# Nanobody variants against the Smg homolog of Nitrosococcus oceani

Target, Protein Smg homolog: MKENVLDVLMYLFQNYMDSEVESQPTKESLEVELTEAGFHHAEIGKAFDWLEGLALLQQSEPRRFPVTNSSIRIFTLHEKEKLDTECRGFLLFLEQVGVLDSMTRELIIDRVMALEAEDFDLEHLKWVILMVLSHQPGQEAAYAWMEDLVFDEVSDLLH

Starting nanobody (numbered sequentially, not by an antibody scheme): EVQLVESGGGVVQPGGSLRLSCAASGFSPYIDIAAWYRQAAGIERELIASITYSGSTNYVDSVKGRFTISRDNSENTMYLQMNSLRAEDTGLYYCARLPILGGGKVYWGQGTLVTVSS

This is the structural model for those sequences.
């Protein structure tokens, strides 16, 4: 039985995030599909809440004046407990190569910290990044870069 | 094809009320964020209110306590109740739907004009 909120999100992303709106299932039929795939209703509900939270964050933040340096970010103790050295290094790398800006980085960290996930690792982080970028207008190139990374067997060695 | 049809705009005196409606068609029922945006002359379109499929709401400060967003999922319709209207509320009001599973695509209505004048 699948009981992880992130597993529900990955299922939804793999099966529905590029689909035409007219062909998407109803909420009720999707909940049945997820239950038949082995997910508990509590984890399904948390996954939908997480997605709603992502959408609301994109709508609710007015632009602030630009941050002039995004390469220095101090992680809290709680963030370090979930984002290990490899994860934090990957975020730094993506910022250095221009895939992420500082606002997108902070959104990604917020969405990572909103997950109830044990053993969060780099592969989970890549999925969260991909989901966040898929919801950001104007980020199509960054999304395409990450999509190739996540779905190709070419590994985390890309830089 | 997705269609959003707004209604309820018009001319109203300061302190008055209007109720806007937005009916959607071409969707199967599914989870989304529904929202109202406002555009005053010479200004970019601004989000003023939003409501989740489950009913959680958010408002910008300038309309809190005066405007109420609601939705009827069975009728695939959302509403904006506007009370205590002010001259600065004059503008085009757009409804919008953001499907959660639609990759960030926003669907827009045509806009309905609200004019607050004495």
């Amino acid at each position: 039985m699948k009981e992880n909120v992130l597993d529900v999100l990955m299922y939804l992303f793999q099966n529905y995030m590029d689909s035409e709106v007219e062909s998407q299932p109803t909420k009720e039929s999707l909940e049945v599909e997820l239950t038949e795939a082995g997910f508990h209703h509590a984890e399904i509900g948390k996954a939908f809440d997480w997605l709603e939270g992502l959408a609301l964050l994109q709508q609710s933040e007015p632009r602030r004046f630009p941050v002039t340096n995004s390469s220095i970010r101090i992680f809290t103790l709680h963030e370090k407990e979930k984002l290990d050295t490899e994860c934090r290094g990957f975020l730094l790398f993506l910022e250095q190569v221009g895939v992420l800006d500082s606002m997108t980085r902070e959104l990604i960290i917020d969405r990572v910290m909103a997950l109830e996930a044990e053993d969060f690792d780099l592969e989970h982080l890549k999925w969260v990044i991909l989901m966040v970028l898929s919801h950001q207008p104007g980020q199509e190139a960054a999304y395409a870069w990450m999509e190739d990374l996540v779905f190709d067997e070419v590994s985390d060695l890309l830089h | 094809e997705v269609q959003l049809v707004e209604s309820g705009g018009g001319v109203v005196q300061p302190g008055g009320s209007l109720r806007l409606s937005c009916a959607a068609s071409g969707f199967s029922p599914y989870i989304d964020i529904a929202a109202w945006y406002r555009q005053a002359a010479g200004i970019e379109r601004e989000l003023i209110a939003s409501i989740t499929y489950s009913g959680s709401t958010n408002y910008v400060d300038s309309v809190k306590g005066r405007f109420t967003i609601s939705r009827d999922n069975s009728e695939n319709t959302m509403y904006l109740q506007m009370n205590s209207l002010r001259a600065e509320d004059t503008g085009l009001y757009y409804c919008a739907r953001l499907p959660i599973l639609g990759g960030g695509k926003v669907y827009w209505g045509q806009g309905t004009l609200v004019t607050v004048s004495s």

All structures and binding outcomes here are computed predictions, not measurements.

## 1. Leu101Met

In the starting parent, Leu101 of CDR3 rests against target Leu12 and Tyr16, and its backbone hydrogen-bonds to target Gln24. If Leu101Met is introduced, predicted binding probably weakens. The variant has no reliably modelled placement, so a preference for branched leucine over flexible methionine is only an inference. The parent stays.

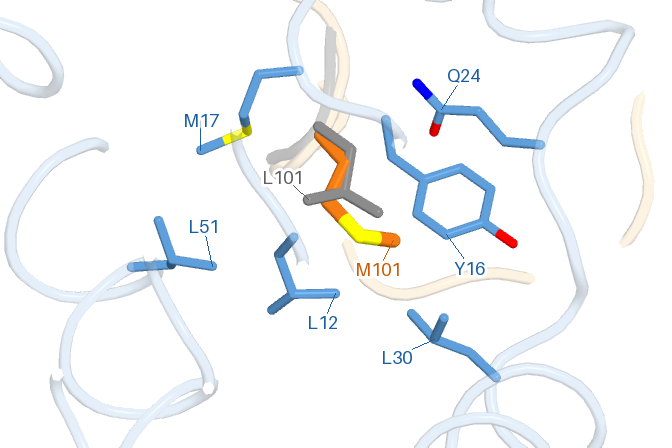
Leu101Met, with the old side chain gray, the new one orange, and target residues including Leu12, Tyr16 and Gln24 blue. In every panel, a dashed line is a polar contact in that particular model; the discussion ignores those that don't recur across predictions.

## 2. Gly104Ser

Gly104 of CDR3 grazes target Ser134 and His135. With Gly104Ser, the binder is predicted to bind much as before. Serine meets target His135 and makes a backbone hydrogen bond to target Gln58, but binder Ile31 leaves target Phe48. Gains and losses may cancel, and glycine is retained.

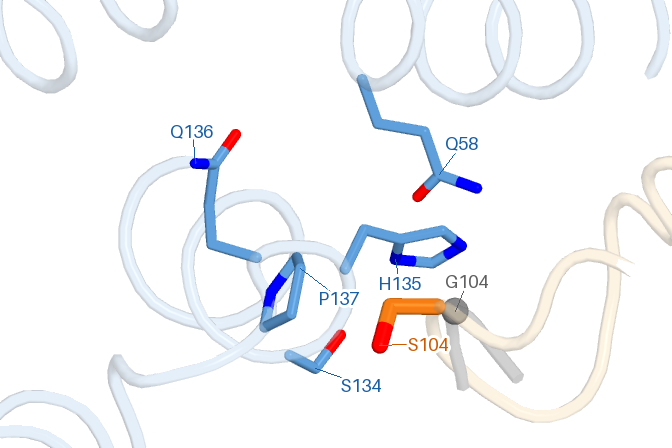
Gly104Ser beside target Gln58, Ser134 and His135.

## 3. Ser28Asn + Tyr30Trp + Ser50Thr

In CDR1, Ser28 skims target Glu22 and Gln24, and Tyr30 leans on target Val21. Ser50 of CDR2 just reaches target Leu56 and Gln59. When all three substitutions are applied, modelled binding stays about level. Asn28 and Trp30 both reach target Thr26, and the indole also covers target Val21 and Gln24, while Thr50 remains marginal. Covering more of this largely polar loop seems to add little, and the parent stands.

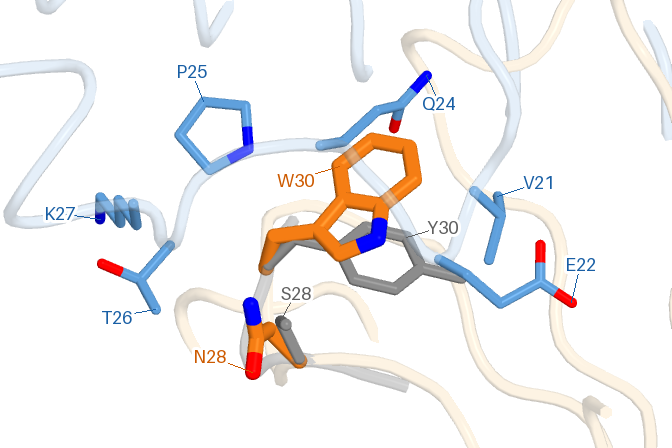
Tyr30Trp and Ser28Asn along target Val21, Gln24 and Thr26.

## 4. Thr52Trp + Leu101Thr

Thr52 of CDR2 lies on the target helix at Glu52 and Leu56, and binder Leu101 on target Leu12 and Tyr16. If this pair is introduced, binding is predicted to weaken sharply. No dependable complex emerges. Tryptophan may crowd the helix, or threonine may be too short and polar to replace leucine, but the effects cannot be separated. Both are dropped.

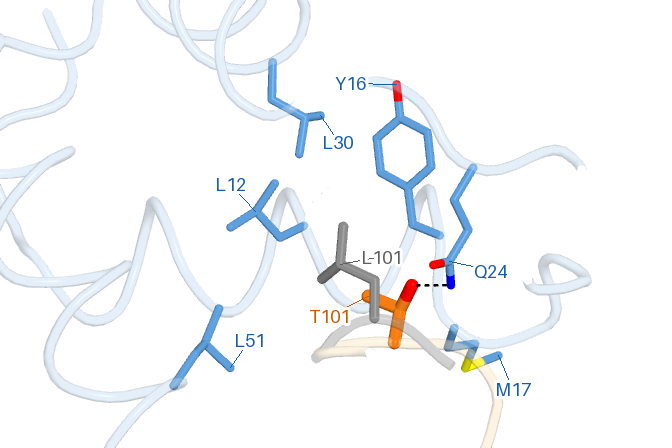
Leu101Thr near target Leu12, Tyr16 and Gln24.

## 5. Tyr30Phe + Thr52Val + Gly103Arg

Binder Tyr30 touches target Val21, and binder Thr52 touches target Glu52 and Leu56. Gly103 of CDR3 brushes target Met17 and Ser134. With these substitutions, the binder is predicted to bind far more avidly, and the variant becomes the parent.

Phe30 settles among target Thr26, Lys27, Leu30 and Phe48, plausibly because it has no hydroxyl to bury. Val52 keeps threonine's partners but offers target Leu56 a wholly nonpolar surface. Arg103 forms a salt bridge with target Asp18, lies against target Tyr143 and pairs backbones with target Met17. This variant alone cannot apportion the credit.

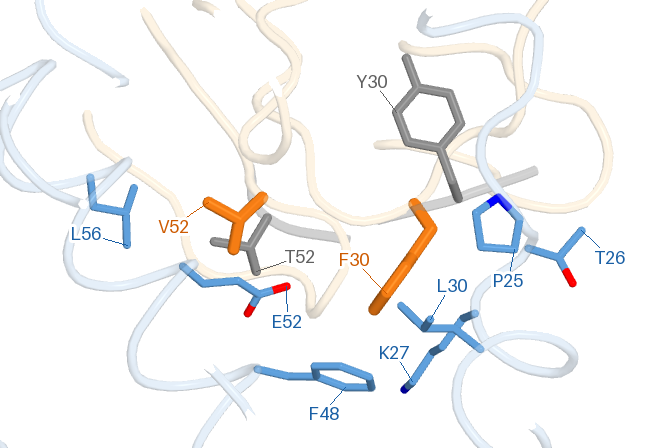
Tyr30Phe and Thr52Val with target Thr26, Lys27, Leu30, Phe48, Glu52 and Leu56.

## 6. Gly26Asn

Gly26 of CDR1 has only a glancing contact with target Glu22. When Gly26Asn is applied, computed binding weakens slightly. Asparagine hardly engages target Val21 and Glu22, while binder Phe30 trades target Thr26, Lys27 and Phe48 for Pro25. Glycine's backbone freedom may help seat that ring, and it stays.

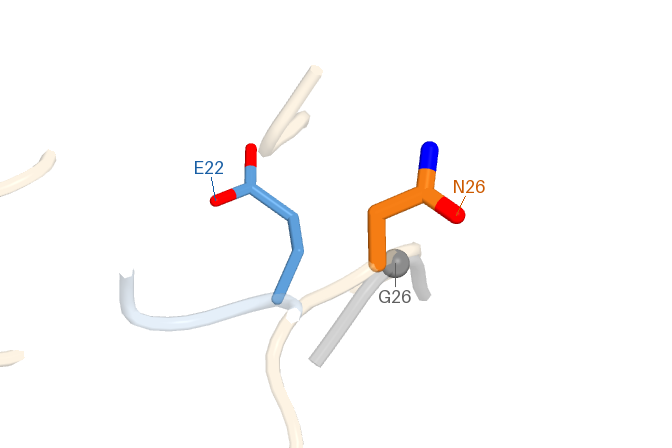
Gly26Asn next to target Glu22.

## 7. Tyr53Trp + Asn58Gln

In CDR2, Tyr53 lies against target Lys27, and Asn58 skirts target Leu56, Gln59 and Ser60. If both substitutions are introduced, binding is expected to weaken. Trp53 keeps the lysine contact and Gln58 reaches target Leu56, yet binder Phe30 loses target Phe48 and binder Ile31 loses target Leu51. The larger side chains may shift CDR1 off its hydrophobic partners. Neither is kept.

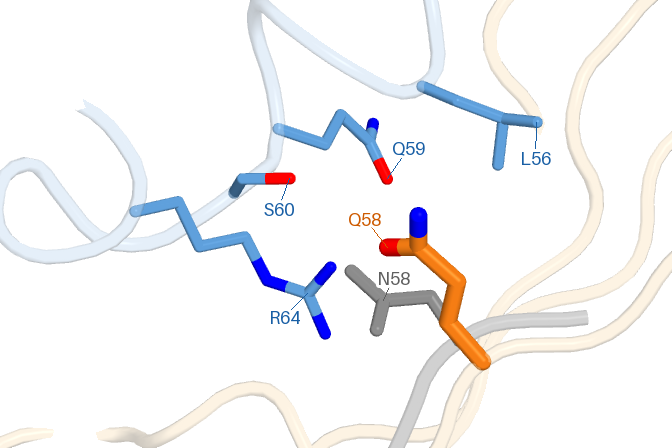
Asn58Gln facing target Leu56, Gln59 and Ser60.

## 8. Val52Thr + Asn58Tyr

Binder Val52 covers target Glu52 and Leu56, while binder Asn58 sits at the fringe. With this pair, the binder is predicted to bind less avidly. Thr52 holds only target Glu52, and Tyr58 finds no lasting partner. A hydroxyl at position 52 may suit the nearby leucine poorly, although neither substitution is isolated. The parent is unchanged.

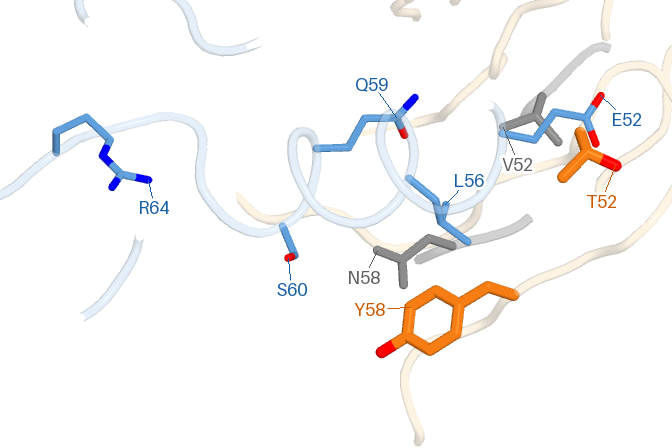
Val52Thr and Asn58Tyr near target Glu52, Leu56, Gln59 and Ser60.

## 9. Ile33Leu + Val52Thr + Arg103Gly

Ile33 of CDR1 contacts target Ala55 and Gln59. Binder Val52 sits on the same helix, and binder Arg103 pairs with target Asp18. When these substitutions are applied, predicted binding weakens. Leu33 and Thr52 still touch the helix, but Gly103 keeps only the backbone bond to target Met17, and binder Phe30 leaves target Thr26, Lys27 and Phe48. Val52Thr, shared with variant 8, is a plausible cause. None carries forward.

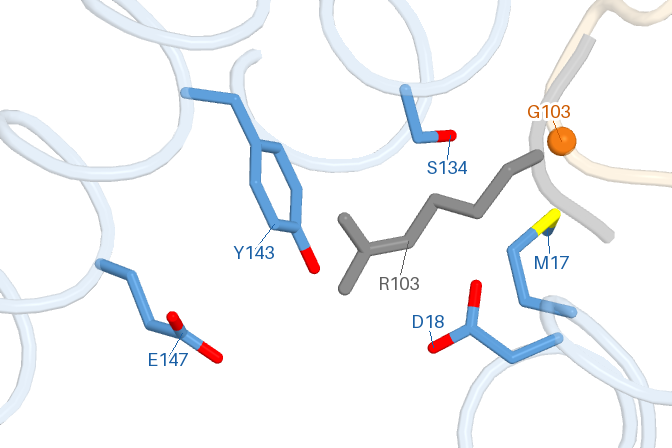
Arg103Gly beside target Met17, Asp18 and Tyr143.

## 10. Ile31Leu + Asn58Tyr

Ile31 of CDR1 nestles against target Phe48 and Leu51, while binder Asn58 scarcely reaches target Leu56, Gln59 and Ser60. If the two substitutions are introduced, binding is predicted to improve, making this the new parent. Leu31 keeps target Phe48, and Tyr58 now rests on target Ser60. Hydrogen bonds appear from binder Ser50 to target Gln59 and from the binder's Tyr53 backbone to target Glu52. CDR2 may sit better along the helix, though variant 8 suggests that any benefit of Tyr58 depends on context.

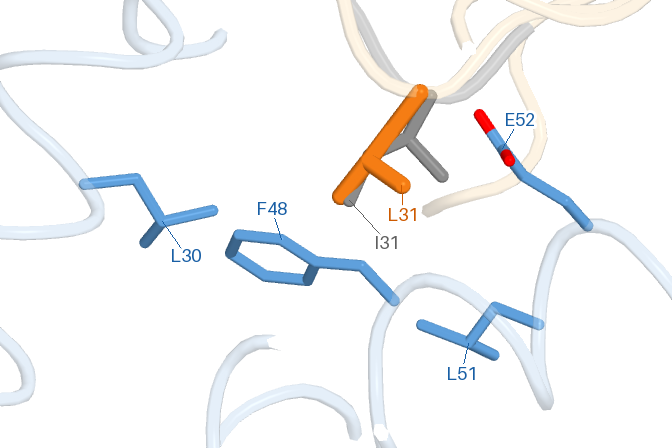
Ile31Leu among target Leu30, Phe48, Leu51 and Glu52.

## 11. Leu31Asn

Binder Leu31 presses on target Phe48. With Leu31Asn, the binder is expected to bind less avidly. Asparagine instead hydrogen-bonds to the backbone of target Pro25, and binder Phe30 loses target Leu30. A polar amide seems a poor replacement for leucine beside this hydrophobic patch, and the parent stands.

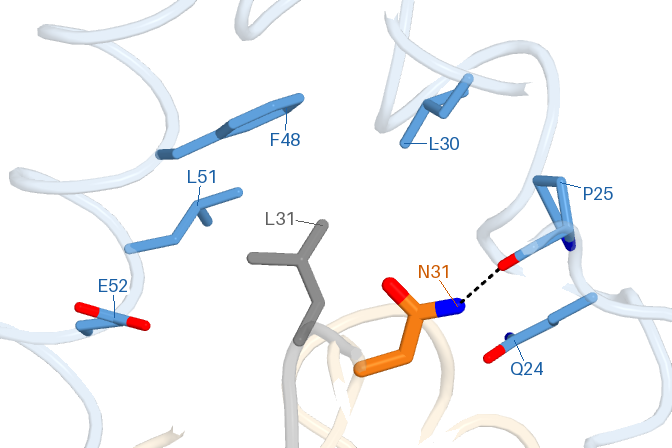
Leu31Asn with target Pro25, Leu30 and Phe48.

## 12. Ser56Phe

Ser56 of CDR2 lightly touches target Leu56. When Ser56Phe is applied, modelled binding is essentially unchanged. The ring also only grazes that leucine, suggesting a peripheral position. Elsewhere, binder Leu31 swaps target Phe48 for Leu30, and binder Leu101 loses target Tyr16 and Gln24, without evident net cost. Serine stays.

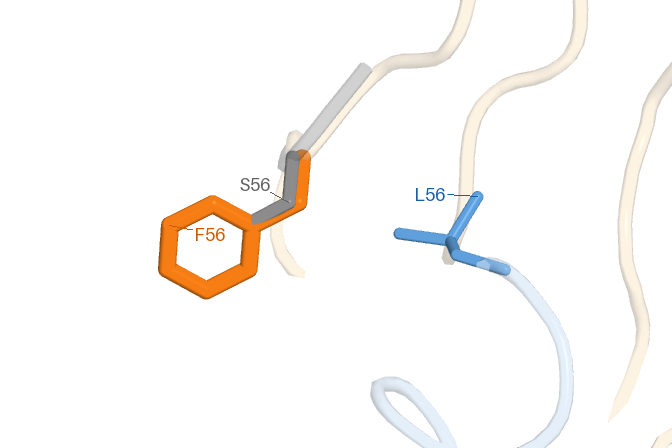
Ser56Phe near target Leu56.

## 13. Arg103Asn

Binder Arg103 forms a salt bridge with target Asp18 and contacts target Met17 and Tyr143. If Arg103Asn is introduced, predicted binding stays about the same. Asparagine lies against target Asp18, and its backbone bonds to target Ser19 and His135. The charge appears dispensable, though the parent keeps arginine.

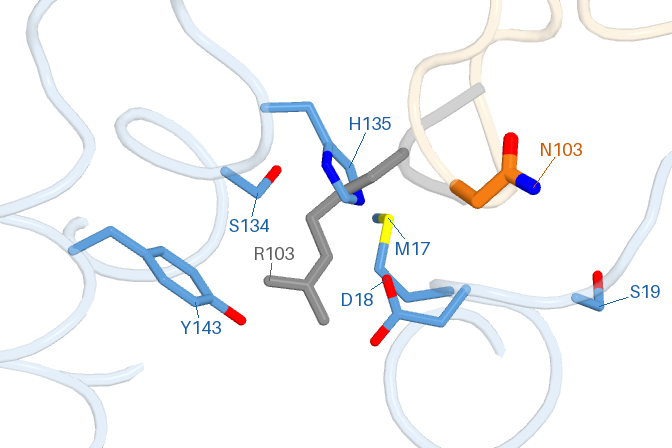
Arg103Asn alongside target Met17, Asp18, Ser19 and His135.

## 14. Ser50His + Tyr53Asp

Binder Ser50 hydrogen-bonds to target Gln59, while binder Tyr53 lies on target Lys27 and bonds through its backbone to target Glu52. With both substitutions, the binder is predicted to bind less avidly. His50 keeps the hydrogen bond and adds target Leu56, and Asp53 forms a salt bridge with the lysine. However, binder Val52 loses target Leu56, and binder Phe30 loses target Phe48. The ion pair apparently does not repay the lost packing, and both substitutions are dropped.

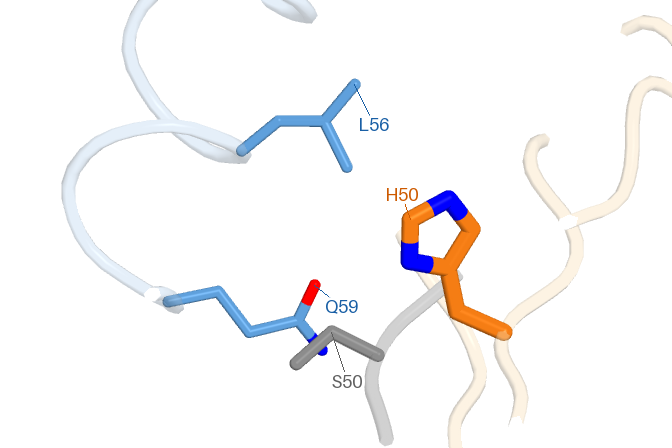
Ser50His facing target Leu56 and Gln59.

## 15. Phe27Trp + Tyr53Glu + Arg103Trp

Phe27 of CDR1 touches target Val21, while binder Tyr53 and Arg103 engage target Lys27 and Asp18, respectively. When this trio is applied, computed binding weakens. Trp27 scarcely reaches the valine, and Trp103 hydrogen-bonds to the aspartate. Glu53 forms a salt bridge with the lysine but sits close to the like-charged target Glu52. Repulsion may contribute, as may binder Phe30 again leaving target Phe48. The parent stays.

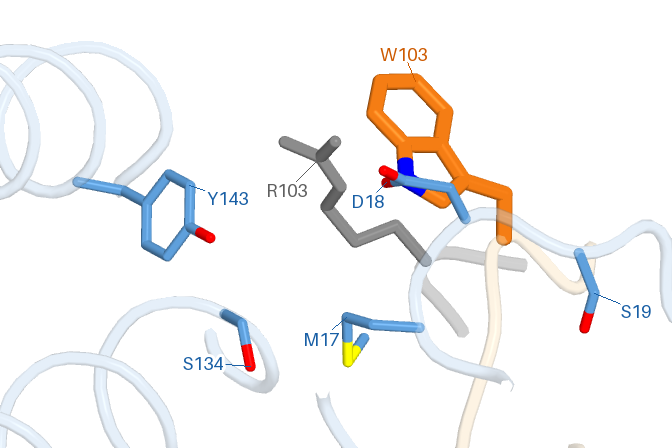
Arg103Trp beside target Met17, Asp18 and Ser19.

## 16. Ile33Leu + Arg103Gly

Binder Ile33 spans target Ala55, Leu56 and Gln59, and binder Arg103 engages target Met17, Asp18 and Tyr143. With this pair, the binder is predicted to bind about as before. Leu33 preserves all three helix contacts, while Gly103 makes almost none. Although the parents differ, this tolerance further implicates Val52Thr in variant 9. Neither substitution is adopted.

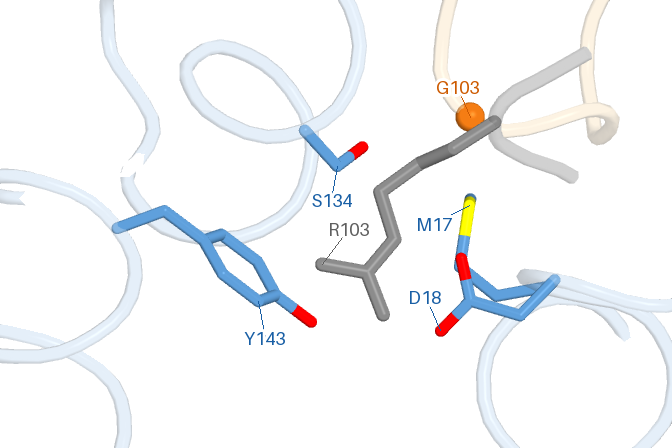
Arg103Gly near target Met17, Asp18, Ser134 and Tyr143.

## 17. Ser28Thr

Ser28 of CDR1 skims target Gln24, Pro25 and Thr26. If Ser28Thr is introduced, binding is predicted to improve slightly. Threonine hydrogen-bonds to the backbone of target Val21, perhaps because its branching orients the hydroxyl. The substitution is kept.

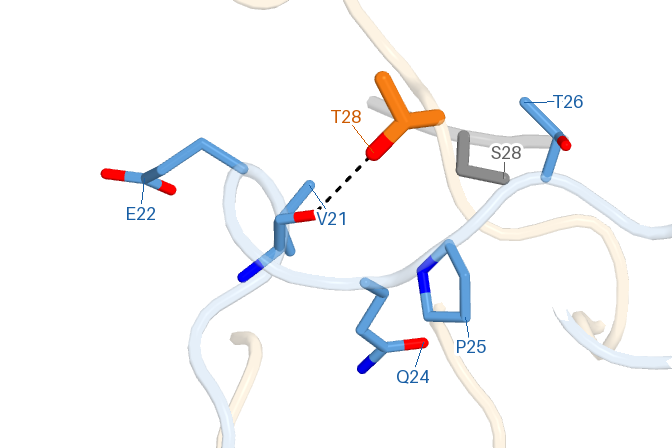
Ser28Thr along target Val21, Gln24, Pro25 and Thr26.

## The resulting design

Variant 17 is the best overall and is predicted to bind far better than the start. It carries Ser28Thr + Tyr30Phe + Ile31Leu + Thr52Val + Asn58Tyr + Gly103Arg.

Final sequence: EVQLVESGGGVVQPGGSLRLSCAASGFTPFLDIAAWYRQAAGIERELIASIVYSGSTYYVDSVKGRFTISRDNSENTMYLQMNSLRAEDTGLYYCARLPILGRGKVYWGQGTLVTVSS

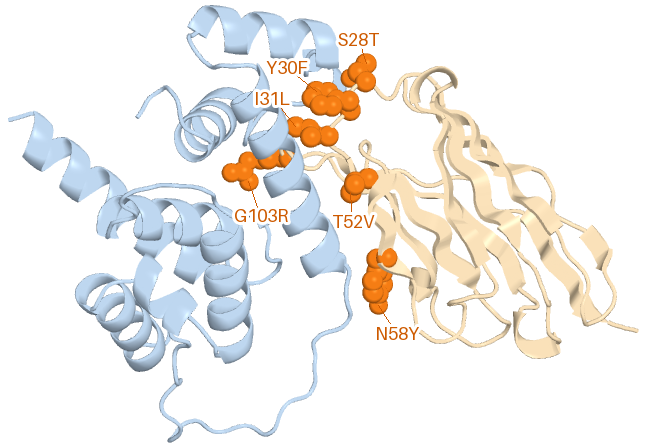
The whole final complex, with the target pale blue, the binder pale orange and side chains that differ from the start as orange spheres.

## What this target wants

The predictions favor nonpolar side chains of moderate size at the core: binder Phe30 and Leu31 by target Phe48, and binder Val52 on target Glu52 and Leu56. Every variant in which Phe30 is seen to leave target Phe48 fares worse. Binder position 33 appears to accept isoleucine or leucine against the same helix. In CDR3, Ile100 covers target Leu51 and Ala55, and leucine remains the preferred residue at 101, facing target Leu12 and Tyr16.

Around this core, the models favor small hydrogen-bonding residues at binder positions 28, 50 and 54, and tyrosines at 53 and 58. Positions 56, 103 and 104 tolerate change, so the salt bridge to target Asp18 looks optional.

The predictions argue against polar side chains at binder positions 31 and 52, and mildly against replacing Gly26. Extra bulk at 52 and acids at 53 also look unfavorable, though they appear only in combination with other substitutions.